# Designing a minibinder for a Caulobacter segnis AraC-family regulator

The target is an AraC-family transcriptional regulator from Caulobacter segnis.

Target sequence: MSFAAPRAAQPIVGPSAIVHPGRQPSERSPGHLHDRRPEGLLPWQVSRVRAYIDAGLQGRVSLSVAAGHARLSSGYFSRCFRRFFGVTFSRYVARRRVERAQGLMLEDGRKLCQIALACGFADQAHFTRTFGSLTGCSPARWRRRTLSDRPAARISMDVCAGEAASWKP

Starting binder: MSLKEIVERLKEELDFSEVSKIDLLSYYDDEEKAYFINVALKKKGEYAYIAEGKAKSEEEIYEAAKEAAEEALKRLKQ

In silico complex, binder last:
């Protein structure tokens, strides 16, 4: 039975853990098994998807591969992703790339074109448009503001979750 | 108020249990005539989550930092 468009080896495999005795598989085979799962993502799915996205920011990040990490079809994953994160997959990835770029700008004086490529943007123009859309100003202006030094001050501290003793001033 | 004092106070008021590293940068923007406080929070194995707060005066810097930290924490935990 290969009616499900997202045919993996098992047609709507999903851990159909919601199979109810009063709802026989044949009665539930409307082909919408994704409707039995809560819309949104489970914690283990979120963890794997976030890890996949962050590991791939500098290159290609694919909706279908991310969906595979969540063990969902691409279409169902897209809806679950939007419900959980409040934005589309592509918008989330763009936001992570901009955050990565902001981090790089604070670390050293790399040229903006180098930062754009390191963060997976096609070119500096694409980077500038996306950065502006998400932050409200251009990368050049944002960087200039962070490099203005009067009276700039900076601190970086390690924080160990759950153990105050590992945080020493 | 020093940045170290700001971090210590943030830790008292907010839940940093999932945070492995915090970076604060405070600077004054002459064009905006305002202080900006950049808060970058790192979760192990992930790139930092970054937000900025804006303060019109030095007395407002802590609250701007707290707002930025709350936003970064929200993204880090979600």
């Amino acid at each position: 039975m290969s009616f499900a468009a997202p045919r993996a080896a098992q047609p709507i495999v999903g851990p159909s853990a919601i199979v109810h005795p009063g709802r026989q598989p044949s009665e539930r085979s409307p082909g919408h098994l994704h409707d039995r799962r809560p819309e949104g993502l489970l914690p283990w799915q979120v963890s794997r998807v976030r890890a996949y996205i962050d590991a791939g920011l500098q290159g290609r990040v694919s909706l279908s591969v991310a969906a595979g990490h969540a063990r969902l079809s691409s279409g169902y994953f897209s809806r679950c992703f939007r419900r959980f994160f409040g934005v589309t997959f592509s918008r989330y990835v763009a936001r992570r790339r901009v955050e990565r770029a902001q981090g790089l700008m604070l670390e050293d004086g790399r040229k903006l074109c180098q930062i754009a490529l390191a963060c997976g943007f096609a070119d500096q123009a694409h980077f500038t448009r996306t950065f502006g859309s998400l932050t409200g100003c251009s990368p050049a202006r944002w960087r200039r503001r962070t490099l203005s030094d009067r009276p700039a001050a900076r601190i970086s501290m390690d924080v160990c979750a759950g153990e105050a003793a590992s945080w020493k001033p | 108020m020093s940045l170290k004092e700001i971090v210590e106070r943030l830790k008292e008021e907010l839940d940093f249990s999932e945070v492995s590293k915090i970076d604060l940068l405070s600077y004054y923007d002459d064009e905006e005539k305002a202080y900006f406080i950049n808060v970058a929070l790192k979760k192990k194995g992930e790139y930092a989550y970054i937000a900025e707060g804006k303060a019109k005066s030095e007395e407002e810097i802590y609250e701007a930092a707290k707002e930025a930290a709350e936003e970064a924490l929200k993204r880090l935990k979600q």

Nothing here has been assayed: every structure and every effect on binding is a model's prediction.

## K21R/D30E/A48V

Problem: How does K21R/D30E/A48V compare with the start?

Solution: It is strongly disfavored by the calculation, so the start remains the running best. Binder D30 forms a salt bridge with target R150, while binder K21 and A48 only graze the target. All three side chains grow, so crowding is possible, but the mutant has no reliable pose to examine.

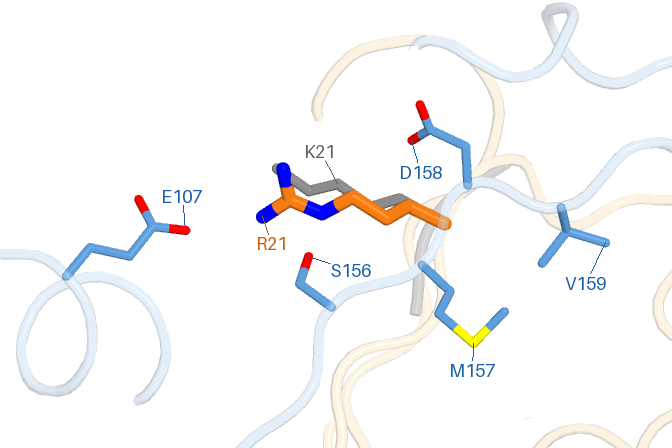
K21R near target S156 to V159, with the old side chain gray, the new one orange and target residues blue. In every panel, a dashed line is a polar contact in that particular model; only those that persist from model to model count as bonds in the text.

## V19M/Y28W/E32K

Problem: What follows from V19M/Y28W/E32K?

Solution: The calculation disfavors it and leaves its placement uncertain. Binder V19 and Y28 make slight contacts, whereas loop residue E32 pairs with target R141. Lysine would plausibly turn that attraction into repulsion.

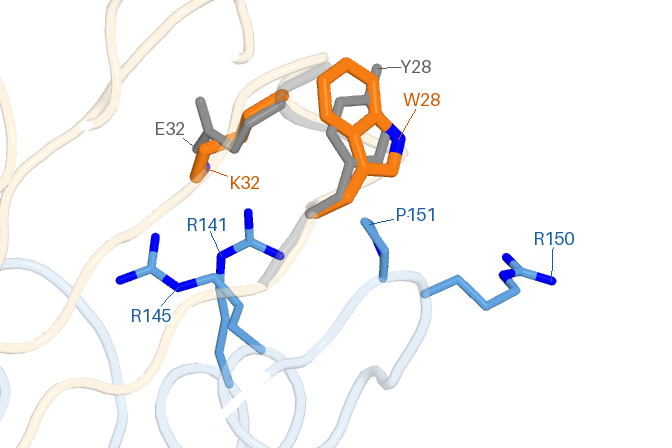
Y28W/E32K near target R141, R145 and R150.

## I22V/Q78K

Problem: How does I22V/Q78K fare?

Solution: It is neither favored nor disfavored, and is not kept. In the binder's first strand, V22 retains the backbone hydrogen bond to target M157 but loses packing against it. Binder K78 gains hydrogen bonds to target R50 and F84, so the effects may cancel or simply be small.

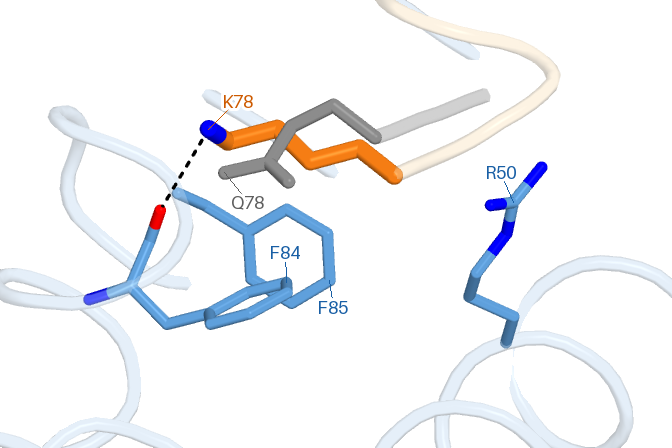
Q78K near target R50, F84 and F85.

## K21E/D23W

Problem: What does K21E/D23W do in that strand?

Solution: This mutant is disfavored, with no dependable pose. Binder D23 hydrogen-bonds to target S156, which a bulky indole may not reproduce. A glutamate at binder position 21 could also repel nearby target D158.

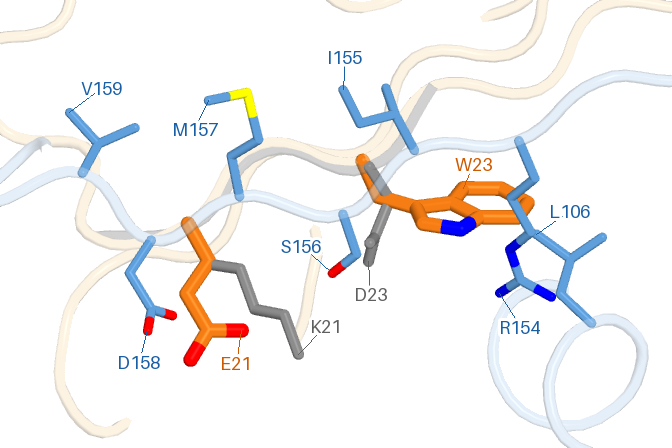
K21E/D23W alongside target R154 to V159.

## K4E/S26M/E52Q

Problem: Where does K4E/S26M/E52Q stand?

Solution: The calculation has no clear preference, so the start stays. Binder E4 still rests against target I155, and M26 keeps the backbone bond to target A153. Binder Q52 loses the bonds to target W142 and R145, perhaps offset as binder D23 trades its hydrogen bond to target S156 for a salt bridge with R154.

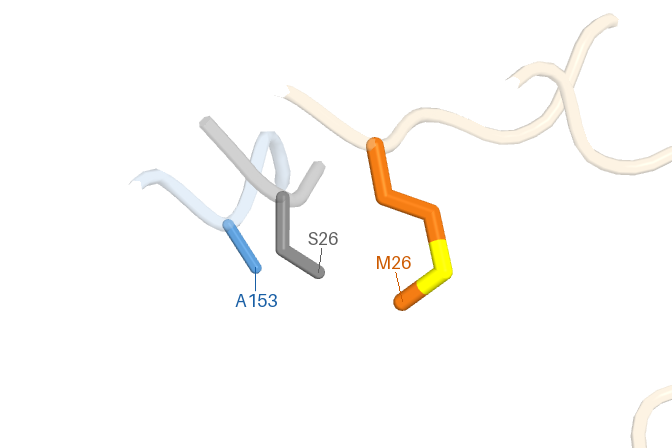
S26M beside target A153.

## Y28W/E31D

Problem: What is the effect of Y28W/E31D?

Solution: It comes out about level and is set aside. Binder D31 preserves the salt bridge to target R141, and W28 only skims the surface. Tolerance of W28 here points to V19M or E32K as the earlier liability.

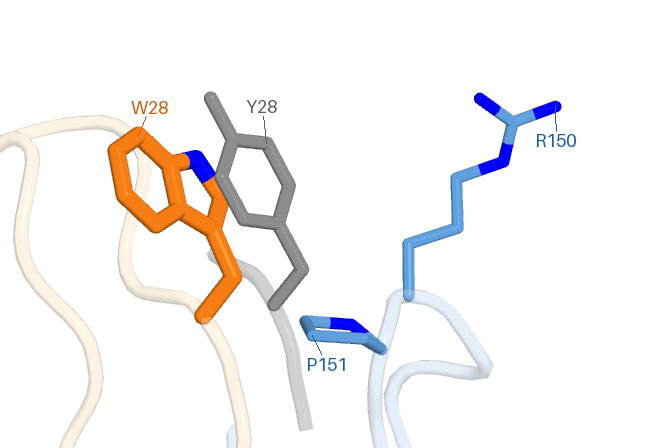
Y28W near target R150 and P151.

## V7W/S20D/Y49D

Problem: How is V7W/S20D/Y49D judged?

Solution: The calculation strongly disfavors it and cannot place it reliably. Binder V7 lies against target M157, where tryptophan may not fit. Binder S20 pairs its backbone with target V159, and aspartate generally suits strands poorly. Binder Y49 hydrogen-bonds to target R50. No single mutation can be blamed.

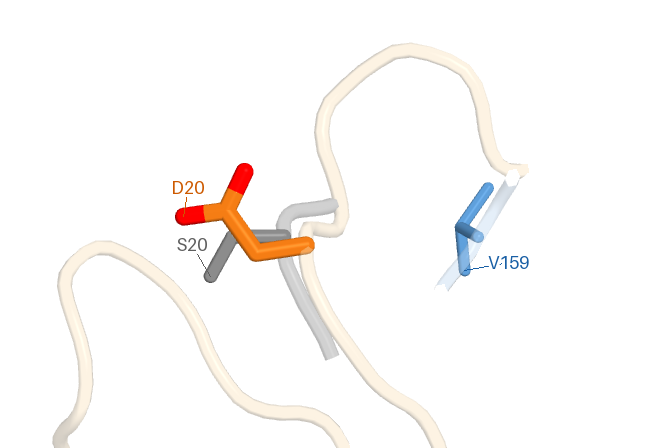
S20D beside target V159.

## F36L/E46H/Y47W

Problem: What happens with F36L/E46H/Y47W?

Solution: It is disfavored, and its new contacts are uncertain. In the running best, F36 meets target R145, E46 pairs with target R50, and Y47 nestles among target D54, L57 and R100. Losing the charge or reshaping either aromatic could be responsible.

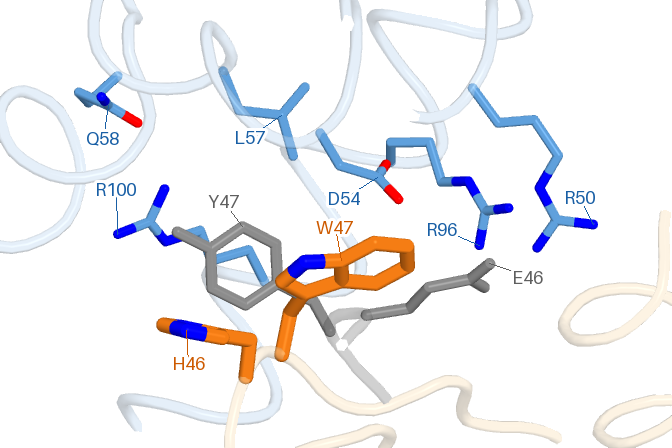
E46H/Y47W near target R50, D54, L57 and R100.

## E8L/S26L/K77L

Problem: What comes of the three leucines in E8L/S26L/K77L?

Solution: The mutant is favored by the calculation and becomes the running best. Binder position 8 still lacks a steady contact, 26 keeps its backbone bond to target A153, and 77 still brushes target R50. Binder K4 gains contact with target W167, but the contacts do not clearly explain the result.

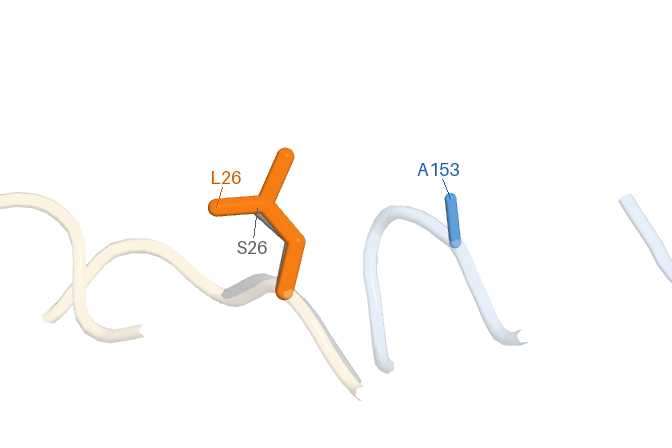
S26L beside target A153.

## E46R/Y47F/L77F

Problem: How does the running best respond to E46R/Y47F/L77F?

Solution: The change is strongly disfavored, leaving no trustworthy pose. Arginine replaces binder E46, the partner of target R50, and probably repels it. Binder Y47 also loses its hydroxyl and position 77 grows, so charge may not be the whole cause.

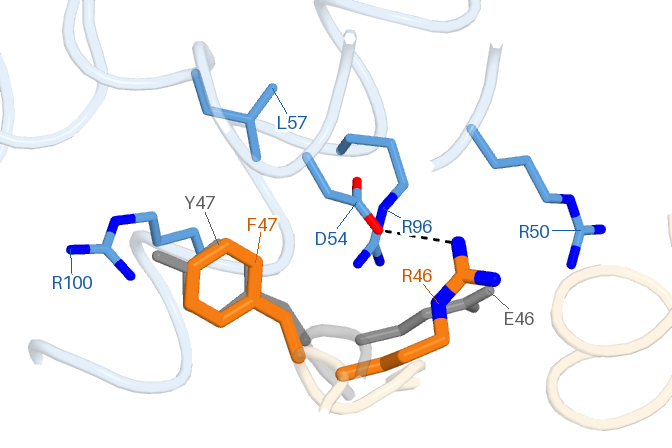
E46R/Y47F near target R50, D54 and R96.

## K4L/E5D

Problem: What does K4L/E5D do in the first helix?

Solution: The calculation is essentially indifferent, and neither mutation is kept. Binder L4 holds on to target I155 and exchanges target W167 for M157. Binder position 5 has no lasting contact either way.

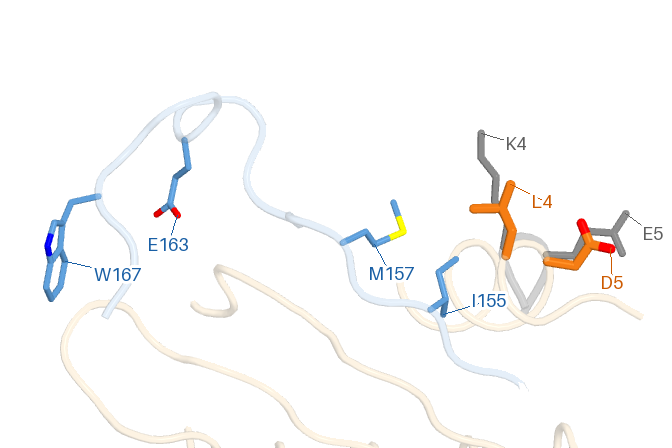
K4L/E5D near target I155, M157 and W167.

## K4L/Y49K

Problem: And what about K4L/Y49K?

Solution: Strongly favored by the calculation, it becomes the running best. Binder L4 again meets the hydrophobic target residues I155 and M157. Binder K49 gives up the tyrosine's contacts with target R50 and R96, gaining no steady replacement, and the pose shifts. Binder Y27 now hydrogen-bonds to target R141, L25 reaches target R145, and D23 pairs with target R154, while D29 leaves target R145.

Since K4L/E5D changes little, Y49K is the likelier driver, alone or with L4. Releasing the tyrosine's contacts may let the binder settle differently.

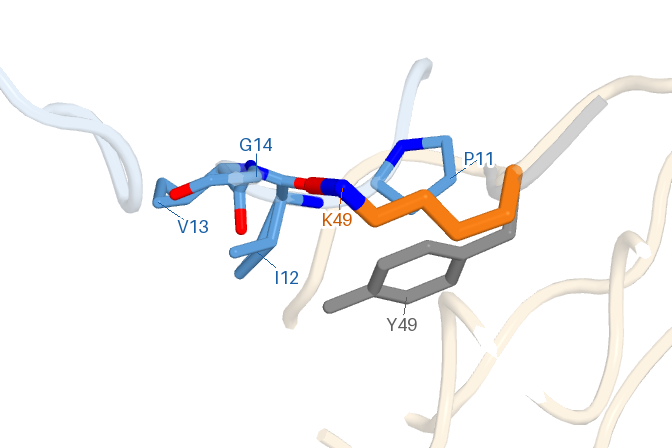
Y49K with target P11 to G14, the two binders overlaid.

## Y47W/A51Q

Problem: How does Y47W/A51Q compare?

Solution: The calculation disfavors it heavily and finds no convincing pose. After the shift, binder Y47 sits against target G86, V87 and R95, and A51 lightly touches target G136. Either site may lack room for a larger side chain.

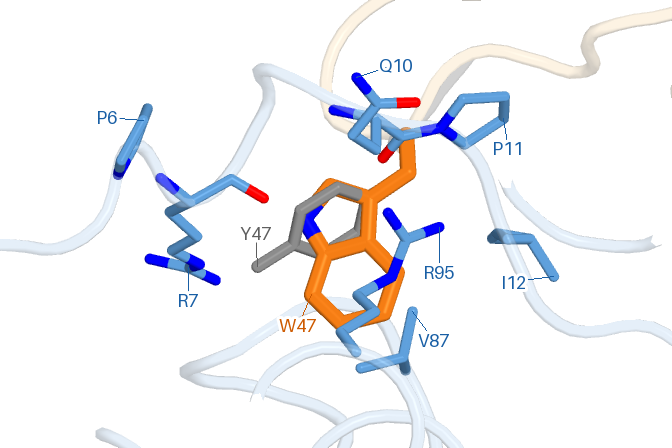
Y47W near target Q10, P11, V87 and R95.

## L25M/F36M/E52D

Problem: What results from L25M/F36M/E52D, spread across the binder's sheet?

Solution: It is strongly disfavored, with its pose unresolved. All three original residues engage target arginines: L25 lies against R145 and R154, F36 against R141, and E52 bridges R141 and R145. Flexible methionines may fit less snugly, and aspartate may fall short despite keeping the charge.

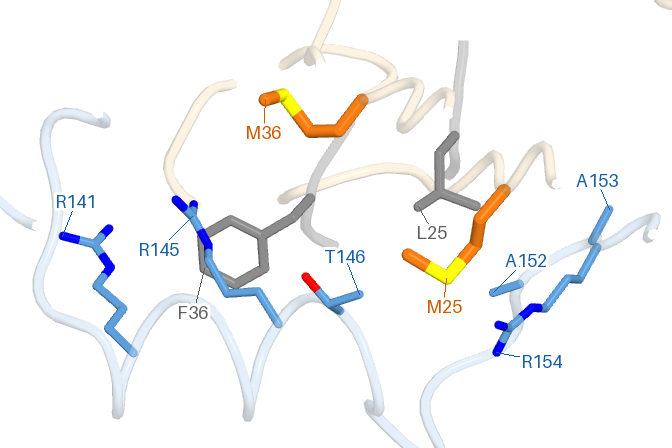
L25M/F36M near target R141, R145 and R154.

## F36L/A48G

Problem: Where does F36L/A48G land?

Solution: This pair is sharply disfavored and cannot be placed with confidence. Leucine removes the binder's ring from target R141, while glycine may loosen the binder loop near target R95. Their effects cannot be separated.

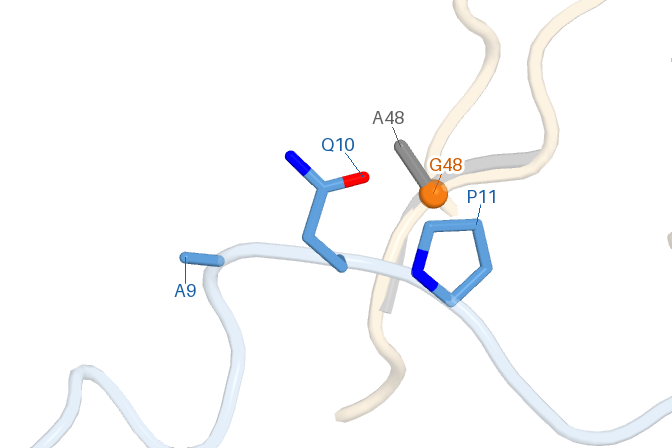
A48G near target A9, Q10 and P11.

## L3I/L25A/D29F

Problem: What does L3I/L25A/D29F bring?

Solution: The calculation disfavors it by a wide margin, without a settled pose. Binder L3 covers target A153 to I155, where isoleucine's branching may fit differently. Alanine probably sacrifices binder L25's packing, and phenylalanine cannot replace binder D29's salt bridge to target R144.

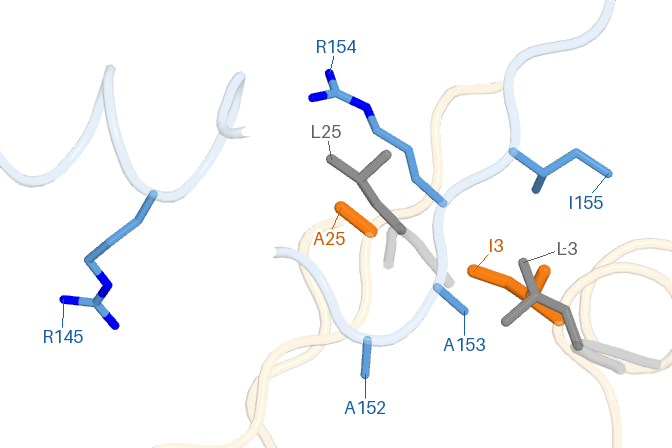
L3I/L25A near target R145 and A153 to I155.

## What the target wants

The best design overall carries K4L/E8L/S26L/Y49K/K77L and is strongly favored over the start, with a confidently predicted interface.

Final binder: MSLLEIVLRLKEELDFSEVSKIDLLLYYDDEEKAYFINVALKKKGEYAKIAEGKAKSEEEIYEAAKEAAEEALKRLLQ

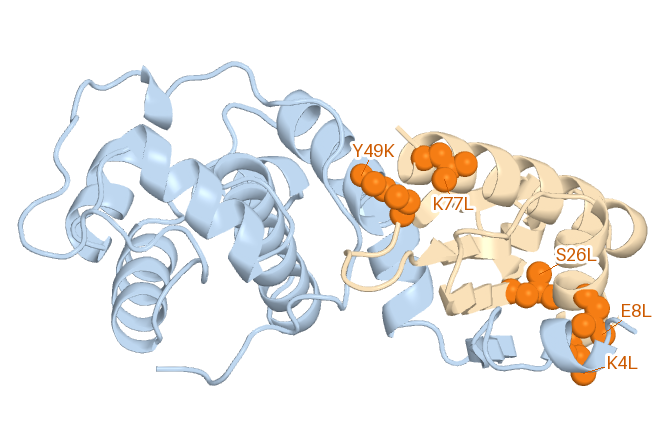
The final complex, with the target pale blue, the binder pale orange and side chains that differ from the start as orange spheres.

The predictions favor a binder strand whose positions 20, 22, 24 and 26 pair with the backbone of target V159, M157, I155 and A153. Such bonds survive the side-chain changes tried at 22 and 26. Alongside, hydrophobic binder residues L3, L4 and V7 cover target I155 and M157.

Around the target's arginines R141, R144, R145, R150 and R154, the predictions favor acids at binder positions 23, 29, 30, 32 and 52, supported by packing from binder L25, Y27 and F36. Binder Y47 is best retained, whereas position 49 needs no steady contact.

The changes to avoid, on these predictions, are reversing interface acids, adding bulk at binder positions 7, 23 or 47, and replacing L25 or F36. Each appears only in combination with other mutations, so these cautions remain inferences.